Reading a nanobody interface on a PTS sugar transporter

The target, a PTS sugar transporter from Eubacteriales or one domain of it, has this sequence: MREVYVNIGSVEKAKGLNGVLRKLEGDFDLVQGRATIDAKSFLGILSMDLSKSVKLIIHDSDSVDMTLLEEYMA

The starting binder is a nanobody of 119 residues: QLQLVETGGGLVKPGGSLRLSCVVSGFTSNAVLMAWVRQAPGKELEWVSSIRLDTGITEYEDSVKGRFTISTDNAKNTLYLQMSSLKPEDTAVYYCARFELTGRLRIYWGQGTQVTVSS

Folding the sequences together gives this model.
């Protein structure tokens, strides 16, 4: 399990991040304050305050190529 | 009990206009966003537009920018989607969605209203 912070900032980047994560195996959560959402849900991503960084939890982090996420990292 | 009821759908020719309404009844304390989401026959749900309830900031799917306008009327508890320059590819069932975020995301959906753009 690995935790990283991501900057989404826009619907366009939300689509990009969602698209990358949906192609990967495993579970991914976004956390902001007390709220947690499934990062494979595009509508879920939109519910977060995208003007602020968001914590991404990568539950099966050993199977994930982190270079795919570099453009979203805070 | 929270209910969302969409109205305003119908049959319209290409280039035409429609205004969708979504009347919200019941109470929730943690709504963060409302959205319009559509589903064309045989396709996945597609986000169309959203509005942040705290800031009023609006966002649109690229294919509808400049043609659709989302708005709210808080006095009437109503969400609107003004659609203009309609195209056959806009044909879908349009759903109103209300997002509540406390610990987990909850999305409340209306029953949908059919929009058909056809010559």
């Amino acid at each position: 399990m690995r935790e990283v912070y991501v900057n989404i900032g826009s619907v366009e980047k939300a689509k990009g991040l969602n698209g990358v994560l949906r192609k990967l195996e495993g579970d991914f959560d976004l956390v902001q304050g007390r709220a947690t959402i499934d990062a494979k849900s595009f509508l879920g991503i939109l519910s977060m305050d995208l003007s602020k960084s968001v914590k991404l939890i990568i539950h099966d982090s050993d199977s994930v190529d982190m270079t795919l996420l570099e453009e979203y990292m805070a | 009990q929270l209910q969302l009821v969409e109205t305003g759908g119908g049959l319209v020719k290409p280039g035409g206009s429609l205004r969708l309404s979504c009347v919200v009844s019941g109470f929730t304390s943690n709504a963060v966003l409302m959205a319009w989401v559509r589903q064309a026959p045989g396709k996945e749900l597609e986000w169309v537009s959203s509005i942040r309830l705290d800031t009023g900031i609006t966002e649109y799917e690229d294919s509808v920018k400049g043609r659709f306008t989302i708005s709210t009327d808080n006095a009437k508890n109503t969400l609107y989607l003004q659609m203009s320059s309609l195209k056959p590819e806009d044909t879908a069932v349009y759903y109103c969605a209300r997002f509540e975020l406390t610990g987990r995301l909850r999305i409340y959906w209306g029953q949908g209203t059919q929009v058909t753009v056809s010559s």

The site combines helical residues of the target (Val11, Lys15 and much of Phe42 to Ser47), a strand from Ala35 to Ile37, and loop residues Arg34, Met48 and Asp49. The binder's framework sets Trp47 and Trp109 against the hydrophobic helical surface, CDR2 reaches Val11 and the backbone around Ser47, and CDR3 spans helix and strand. Numbering runs sequentially along each chain and follows no antibody scheme.

Every structure here, and every gain or loss in binding, is a computed estimate rather than a measurement. Each variant is made from, and compared with, the best design so far, which we call the template.

What's the verdict on threonine in place of Leu101? Unfavourable, with much weaker predicted binding. This CDR3 leucine rests against the target's Ala35 and Ser47, and with threonine the binder cannot be placed reliably. A shorter, more polar side chain probably covers that surface poorly.

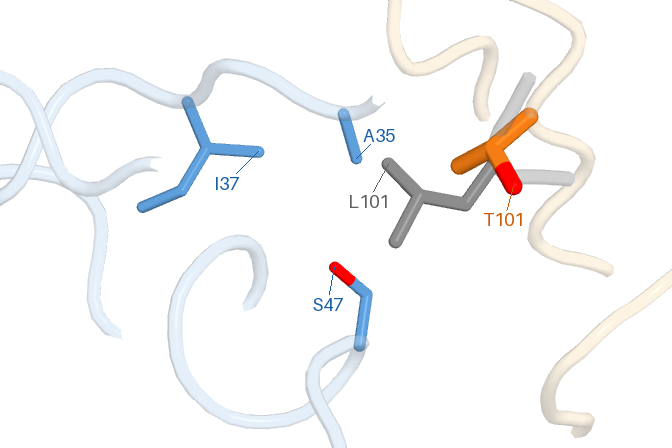
Threonine (orange) in place of Leu101 (gray), with the target's Ala35, Ile37 and Ser47 in blue. These views use one predicted model apiece and draw its polar contacts as dashes; some don't hold up in repeat predictions, and the text doesn't count them.

If we put asparagine in place of Val32 and methionine in place of Ile107, does the binder hold on any differently? Yes, it is predicted to lose much of its hold. Val32, in CDR1, grazes the target's Ser47, while Ile107, in CDR3, lies against its Leu43. The variant has no dependable bound structure, and we cannot divide the blame between the mutations.

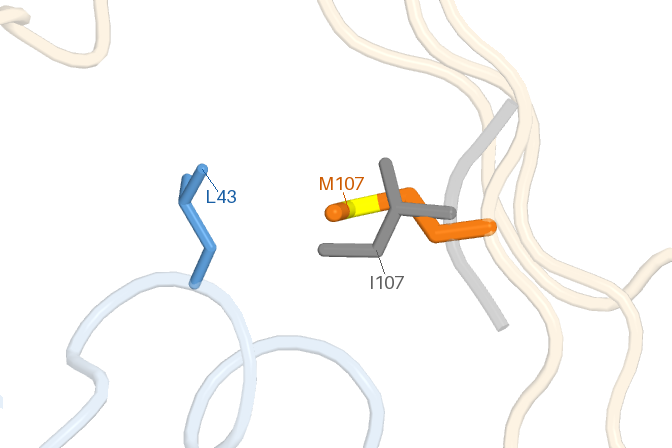
Methionine in place of Ile107, overlaid on the template's pose beside the target's Leu43.

Before anyone orders asparagine in place of Leu33, does it hurt binding? Yes, predicted binding suffers. This CDR1 leucine only brushes the target's Leu46, and the variant's position is uncertain, so contacts explain little. Perhaps the leucine supports neighbouring binder residues in a way a polar amide cannot.

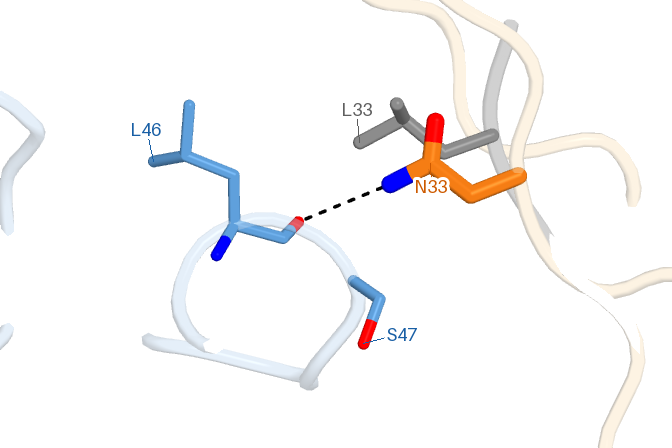
Asparagine in place of Leu33, with the target's Leu46 and Ser47.

Which better describes the variant with isoleucine in place of Glu59, a stronger binder than the template or a weaker one? A weaker one, by prediction. The CDR2 glutamate leans on the target's Val11, so a hydrophobic replacement might seem natural, yet no convincing complex emerges. Glutamate's flexible stem and water-friendly tip may suit this spot better than a branched hydrocarbon.

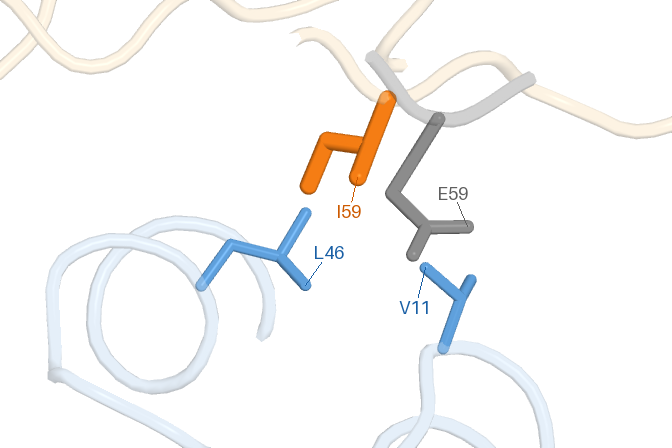
Isoleucine in place of Glu59, with the target's Val11 and Leu46.

What does tyrosine in place of Val32 do to binding? It weakens predicted binding sharply. Valine sits just within reach of the target's Ser47, and with tyrosine the model settles on no clear arrangement. A light contact need not mean spare room, and the ring may simply not fit.

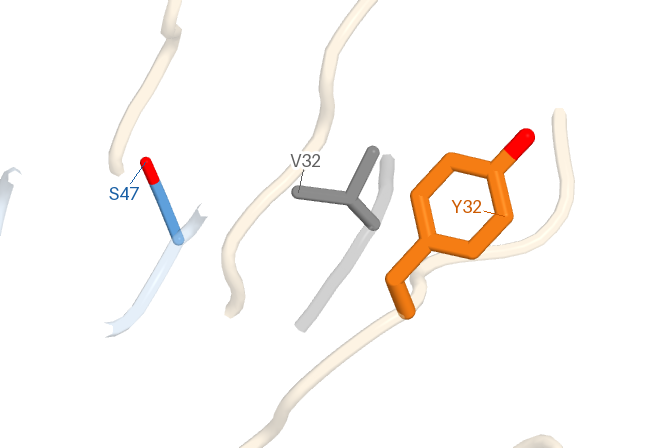
Tyrosine in place of Val32, with the target's Ser47.

Can you tell me whether isoleucine in place of Val32 makes binding tighter or looser? Much looser, the prediction says. Isoleucine keeps valine's branching and hydrophobicity and adds just one carbon near the target's Ser47, yet the bound position again becomes uncertain. That suggests a very tight space, whether against the target or among the binder's own loops.

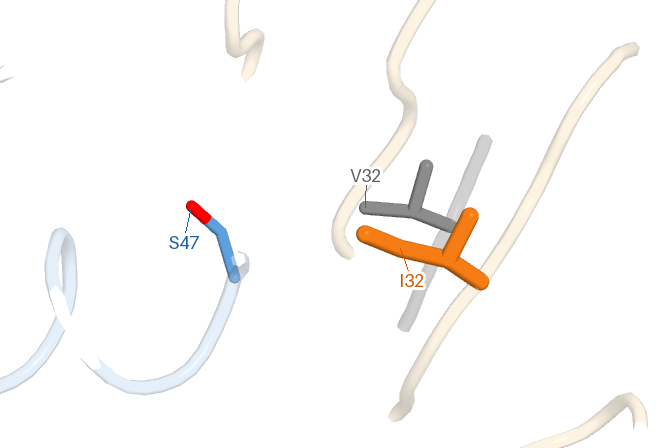
Isoleucine in place of Val32, with the target's Ser47.

What's the verdict on lysine in place of Phe99? Strongly unfavourable for predicted binding. This CDR3 ring lies over the target's Leu43 and Ser47, and the lysine variant yields no trustworthy complex. It likely loses a broad hydrophobic face while bringing a charge to a surface that offers it no partner.

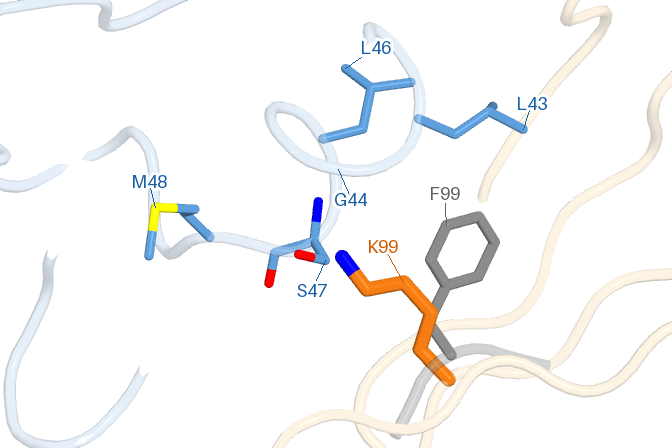
Lysine in place of Phe99, overlaid on the template's pose with the target's Leu43, Gly44, Leu46, Ser47 and Met48.

With glutamine in place of Arg52, does the binder grip the target any differently? Yes, its modelled grip is far weaker. From CDR2, the arginine hydrogen-bonds to the target's backbone at Leu46, Ser47 and Met48, where a helix ends. Such ends expose carbonyl oxygens that suit a positive hydrogen-bond donor. Glutamine leaves the binder without a well-defined position, probably because it lacks the reach and the charge.

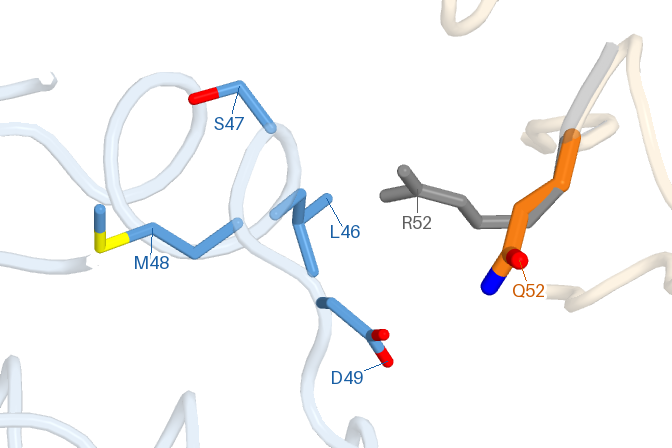
Glutamine in place of Arg52, overlaid on the template's pose with the target's Leu46, Ser47, Met48 and Asp49.

Before leucine in place of Arg52 goes on an order sheet, does it hurt binding? Yes, predicted binding suffers badly. Leucine's side chain cannot donate the hydrogen bonds that arginine gives the target's backbone. No reliable complex results, and the missing bonds are a plausible cause.

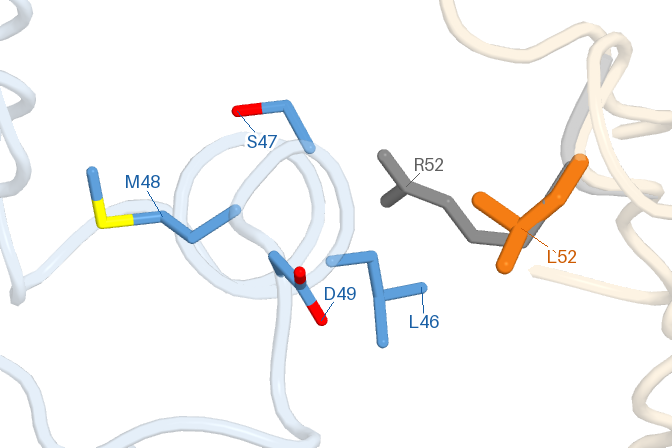
Leucine in place of Arg52, overlaid on the template's pose with target residues Leu46 to Asp49.

Does methionine in place of Gly103 give a stronger binder or a weaker one? A much stronger one, by prediction. This CDR3 glycine forms a backbone-to-backbone hydrogen bond with the target's Thr36. Methionine keeps that bond and lays its side chain against the target's Arg34, whose long stem offers a hydrocarbon surface. The added packing appears to outweigh a lost contact between the binder's Leu105 and the target's Gly44. This variant becomes the template.

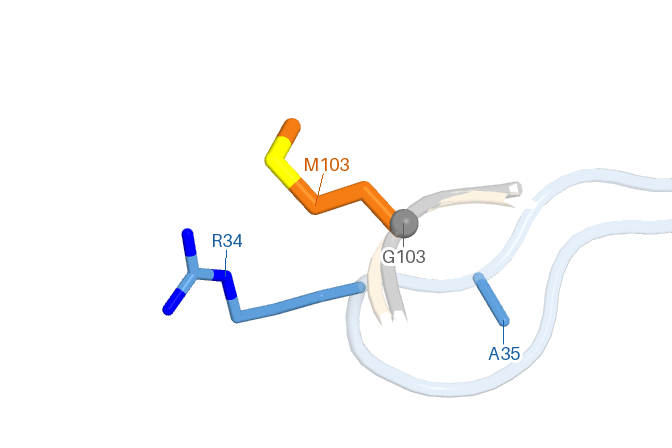
Methionine in place of Gly103, with the target's Arg34 and Ala35.

What do leucine in place of Val32 and phenylalanine in place of Thr102 do to binding? Together they greatly weaken it in the model. Val32 skims the target's Ser47, and Thr102 in CDR3 skims its Arg34 and Ala35. With both enlarged, the binder has no clear placement. Crowding at position 32 would fit the earlier variants, but neither mutation is tested alone.

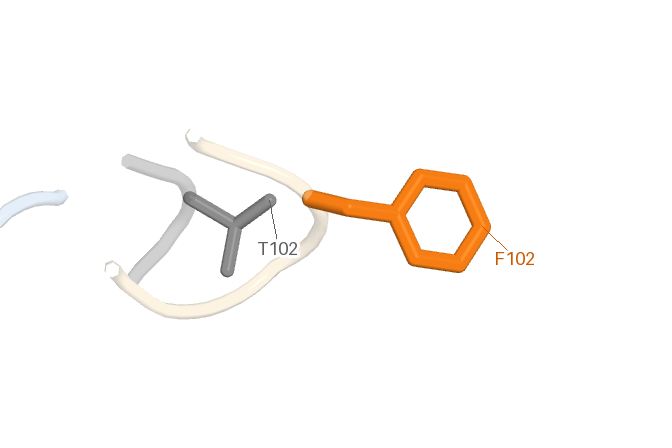
Phenylalanine in place of Thr102, overlaid on the template's pose, with no target residue near enough to draw.

Would you say the variant with serine in place of Asp54 and histidine in place of Arg106 binds more tightly or more loosely than the template? More tightly, according to the prediction. Neither position, in CDR2 and CDR3 respectively, touches the target steadily before or after, and the binder's Arg52 even loses its hydrogen bond to the backbone of the target's Ser47. The contacts do not explain this gain, and neither mutation can claim it alone. Both join Met103 in the template.

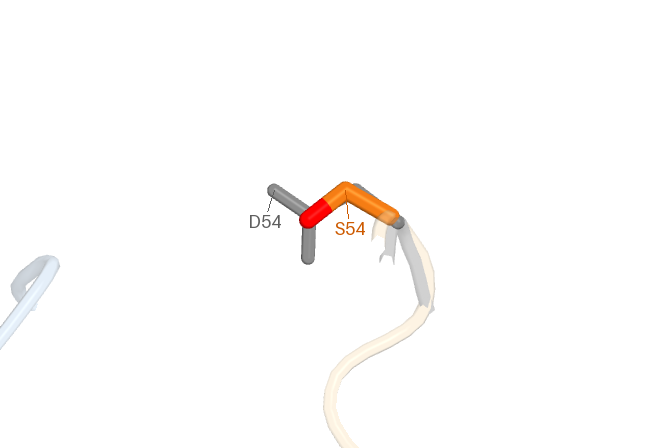
Serine in place of Asp54, with no target residue near enough to draw.

What's the verdict on tyrosine in place of Thr102 together with tryptophan in place of Leu105? Unfavourable, with a large drop in predicted binding. In the template, Thr102 makes only glancing contact with the target's Arg34 and Ala35, while Leu105 sits against its Ser47. The variant cannot be positioned with confidence. Large rings may keep CDR3 from lying against the target, though either mutation could be responsible.

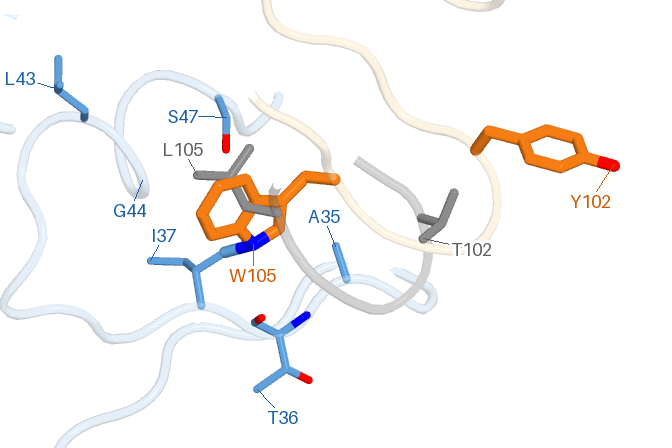
Tyrosine in place of Thr102 and tryptophan in place of Leu105, with the target's Ala35, Thr36, Ile37, Leu43, Gly44 and Ser47.

If we put leucine in place of both Arg52 and Phe99, does the binder hold on any differently? Yes, it is expected to hold far less well. Leu52 touches the target's Ser47 but gives up arginine's hydrogen bonds to the backbone of Leu46 and Met48. Leu99 still meets the target's Leu43 but no longer its Ser47.

The effects spread. The binder's Met103 loses its backbone bond to the target's Thr36, its Ile107 leaves the target's Leu43, and its Leu105 trades the target's Ser47 for Ile37. New packing between the binder's Leu33 and the target's Ser47 apparently does not compensate.

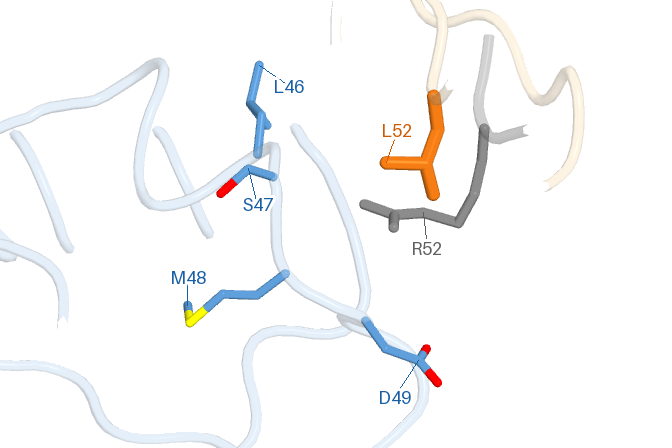
Leucine in place of Arg52, with the target's Leu46, Ser47, Met48 and Asp49.

Suppose we order leucine in place of Arg52 alone on the current template: does that hurt binding? Yes, predicted binding falls steeply. The arginine that bonds to the target's backbone at Leu46 and Met48 is gone, and no dependable complex remains. This mutation is therefore damaging even with Phe99 intact, and the separate cost of leucine at 99 stays unknown.

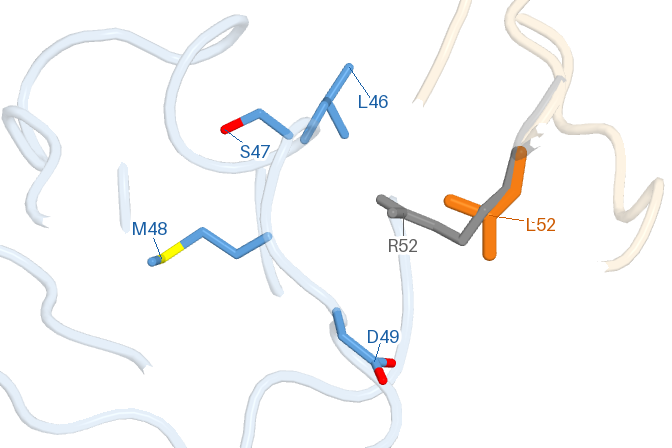
Leucine in place of Arg52, overlaid on the current template's pose with target residues Leu46 to Asp49.

Is the variant with phenylalanine in place of Leu101 a stronger binder or a weaker one? A far weaker one in the model. Leucine here rests on the target's Ala35, and phenylalanine leaves the bound arrangement unresolved. Since both a small polar residue and a large aromatic one fare badly, leucine's particular size and shape seem to matter.

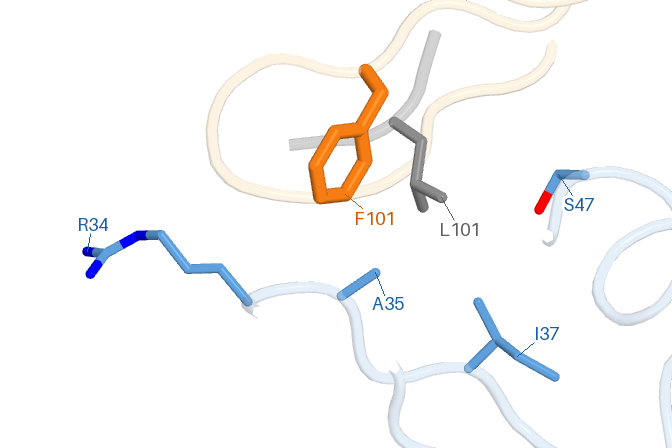
Phenylalanine in place of Leu101, with the target's Arg34, Ala35, Ile37 and Ser47.

What does isoleucine in place of Val32 do to binding on this template? It again weakens predicted binding severely. Valine's faint contact with the target's Ser47 gives way to a complex too uncertain to read. The gains made elsewhere do not seem to make this position any more tolerant.

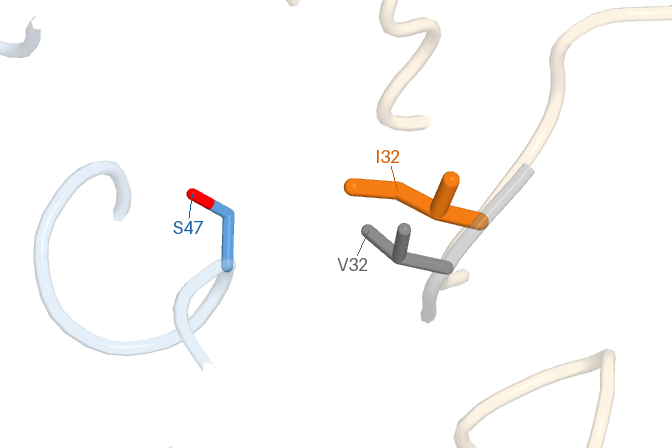
Isoleucine in place of Val32 on the current template, with the target's Ser47.

Can you tell me whether the variant with glutamate in place of Met103 binds more tightly or more loosely than the template? More tightly, by prediction. In this template, methionine retains the backbone hydrogen bond to the target's Thr36 but no longer packs steadily against its Arg34. Glutamate keeps the bond and forms a salt bridge with that arginine, while the binder's Arg52 regains its hydrogen bond to the backbone of the target's Ser47. Pairing opposite charges is the likely source of the gain, and the mutation is kept.

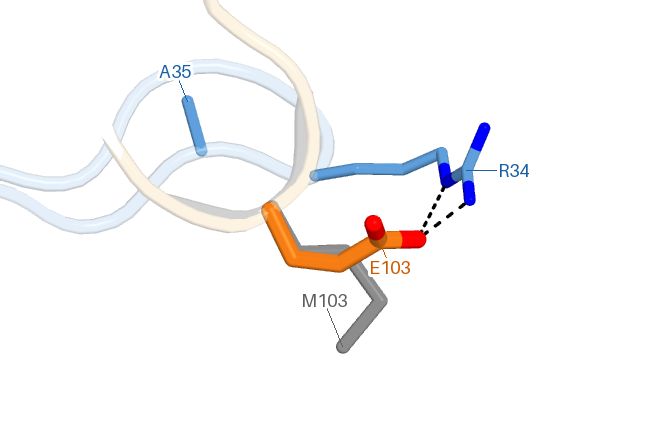
Glutamate in place of Met103, with the target's Arg34 and Ala35.

The best design overall carries serine in place of Asp54, glutamate in place of Gly103 and histidine in place of Arg106. Its interface is modelled with confidence, and it is predicted to bind far better than the starting nanobody.

Its sequence is: QLQLVETGGGLVKPGGSLRLSCVVSGFTSNAVLMAWVRQAPGKELEWVSSIRLSTGITEYEDSVKGRFTISTDNAKNTLYLQMSSLKPEDTAVYYCARFELTERLHIYWGQGTQVTVSS

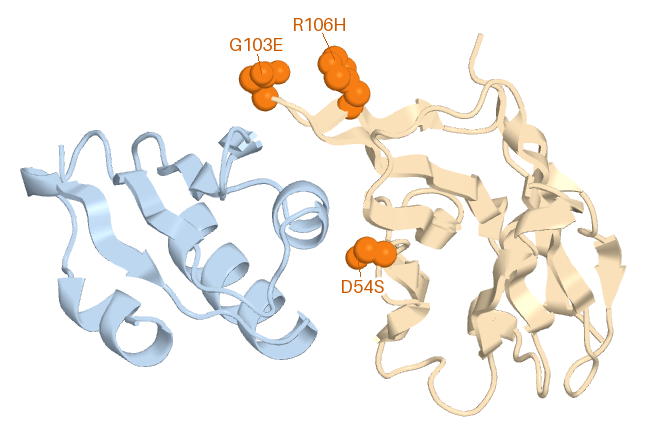
The whole final complex, with the target in pale blue, the binder in pale orange and the side chains that differ from the start as orange spheres.

So what does this target want from a binder? The predictions favour hydrophobic cover for its helical surface. The binder's Trp47 lies against the target's Val11, Phe42, Leu43 and Leu46, and the binder's Phe99, Ile107 and Trp109 gather around that same Leu43. Nearby, the binder's Glu61 pairs with the target's Lys15. Of these positions only 99 is mutated alone, so the case for the others rests on modelled contacts.

The predictions also favour arginine at binder position 52, donating hydrogen bonds to the target's backbone from Leu46 to Met48. At 103 they favour a residue that keeps the backbone bond to the target's Thr36 and engages its Arg34, with methionine preferred to glycine and glutamate to methionine. Around these anchors they favour keeping the binder's Val32, Leu33, Glu59 and Leu101, and they prefer Ser54 and His106 as a pair, for reasons the contacts leave open.

They argue against removing the arginine at 52, bringing lysine to 99, enlarging 32 by even one carbon, trading Leu101 for threonine or phenylalanine, and putting large rings at 102 and 105 together. In these models, the better binder preserves the close fit around the target's Leu43 and Ser47 and offers a negative charge to its Arg34.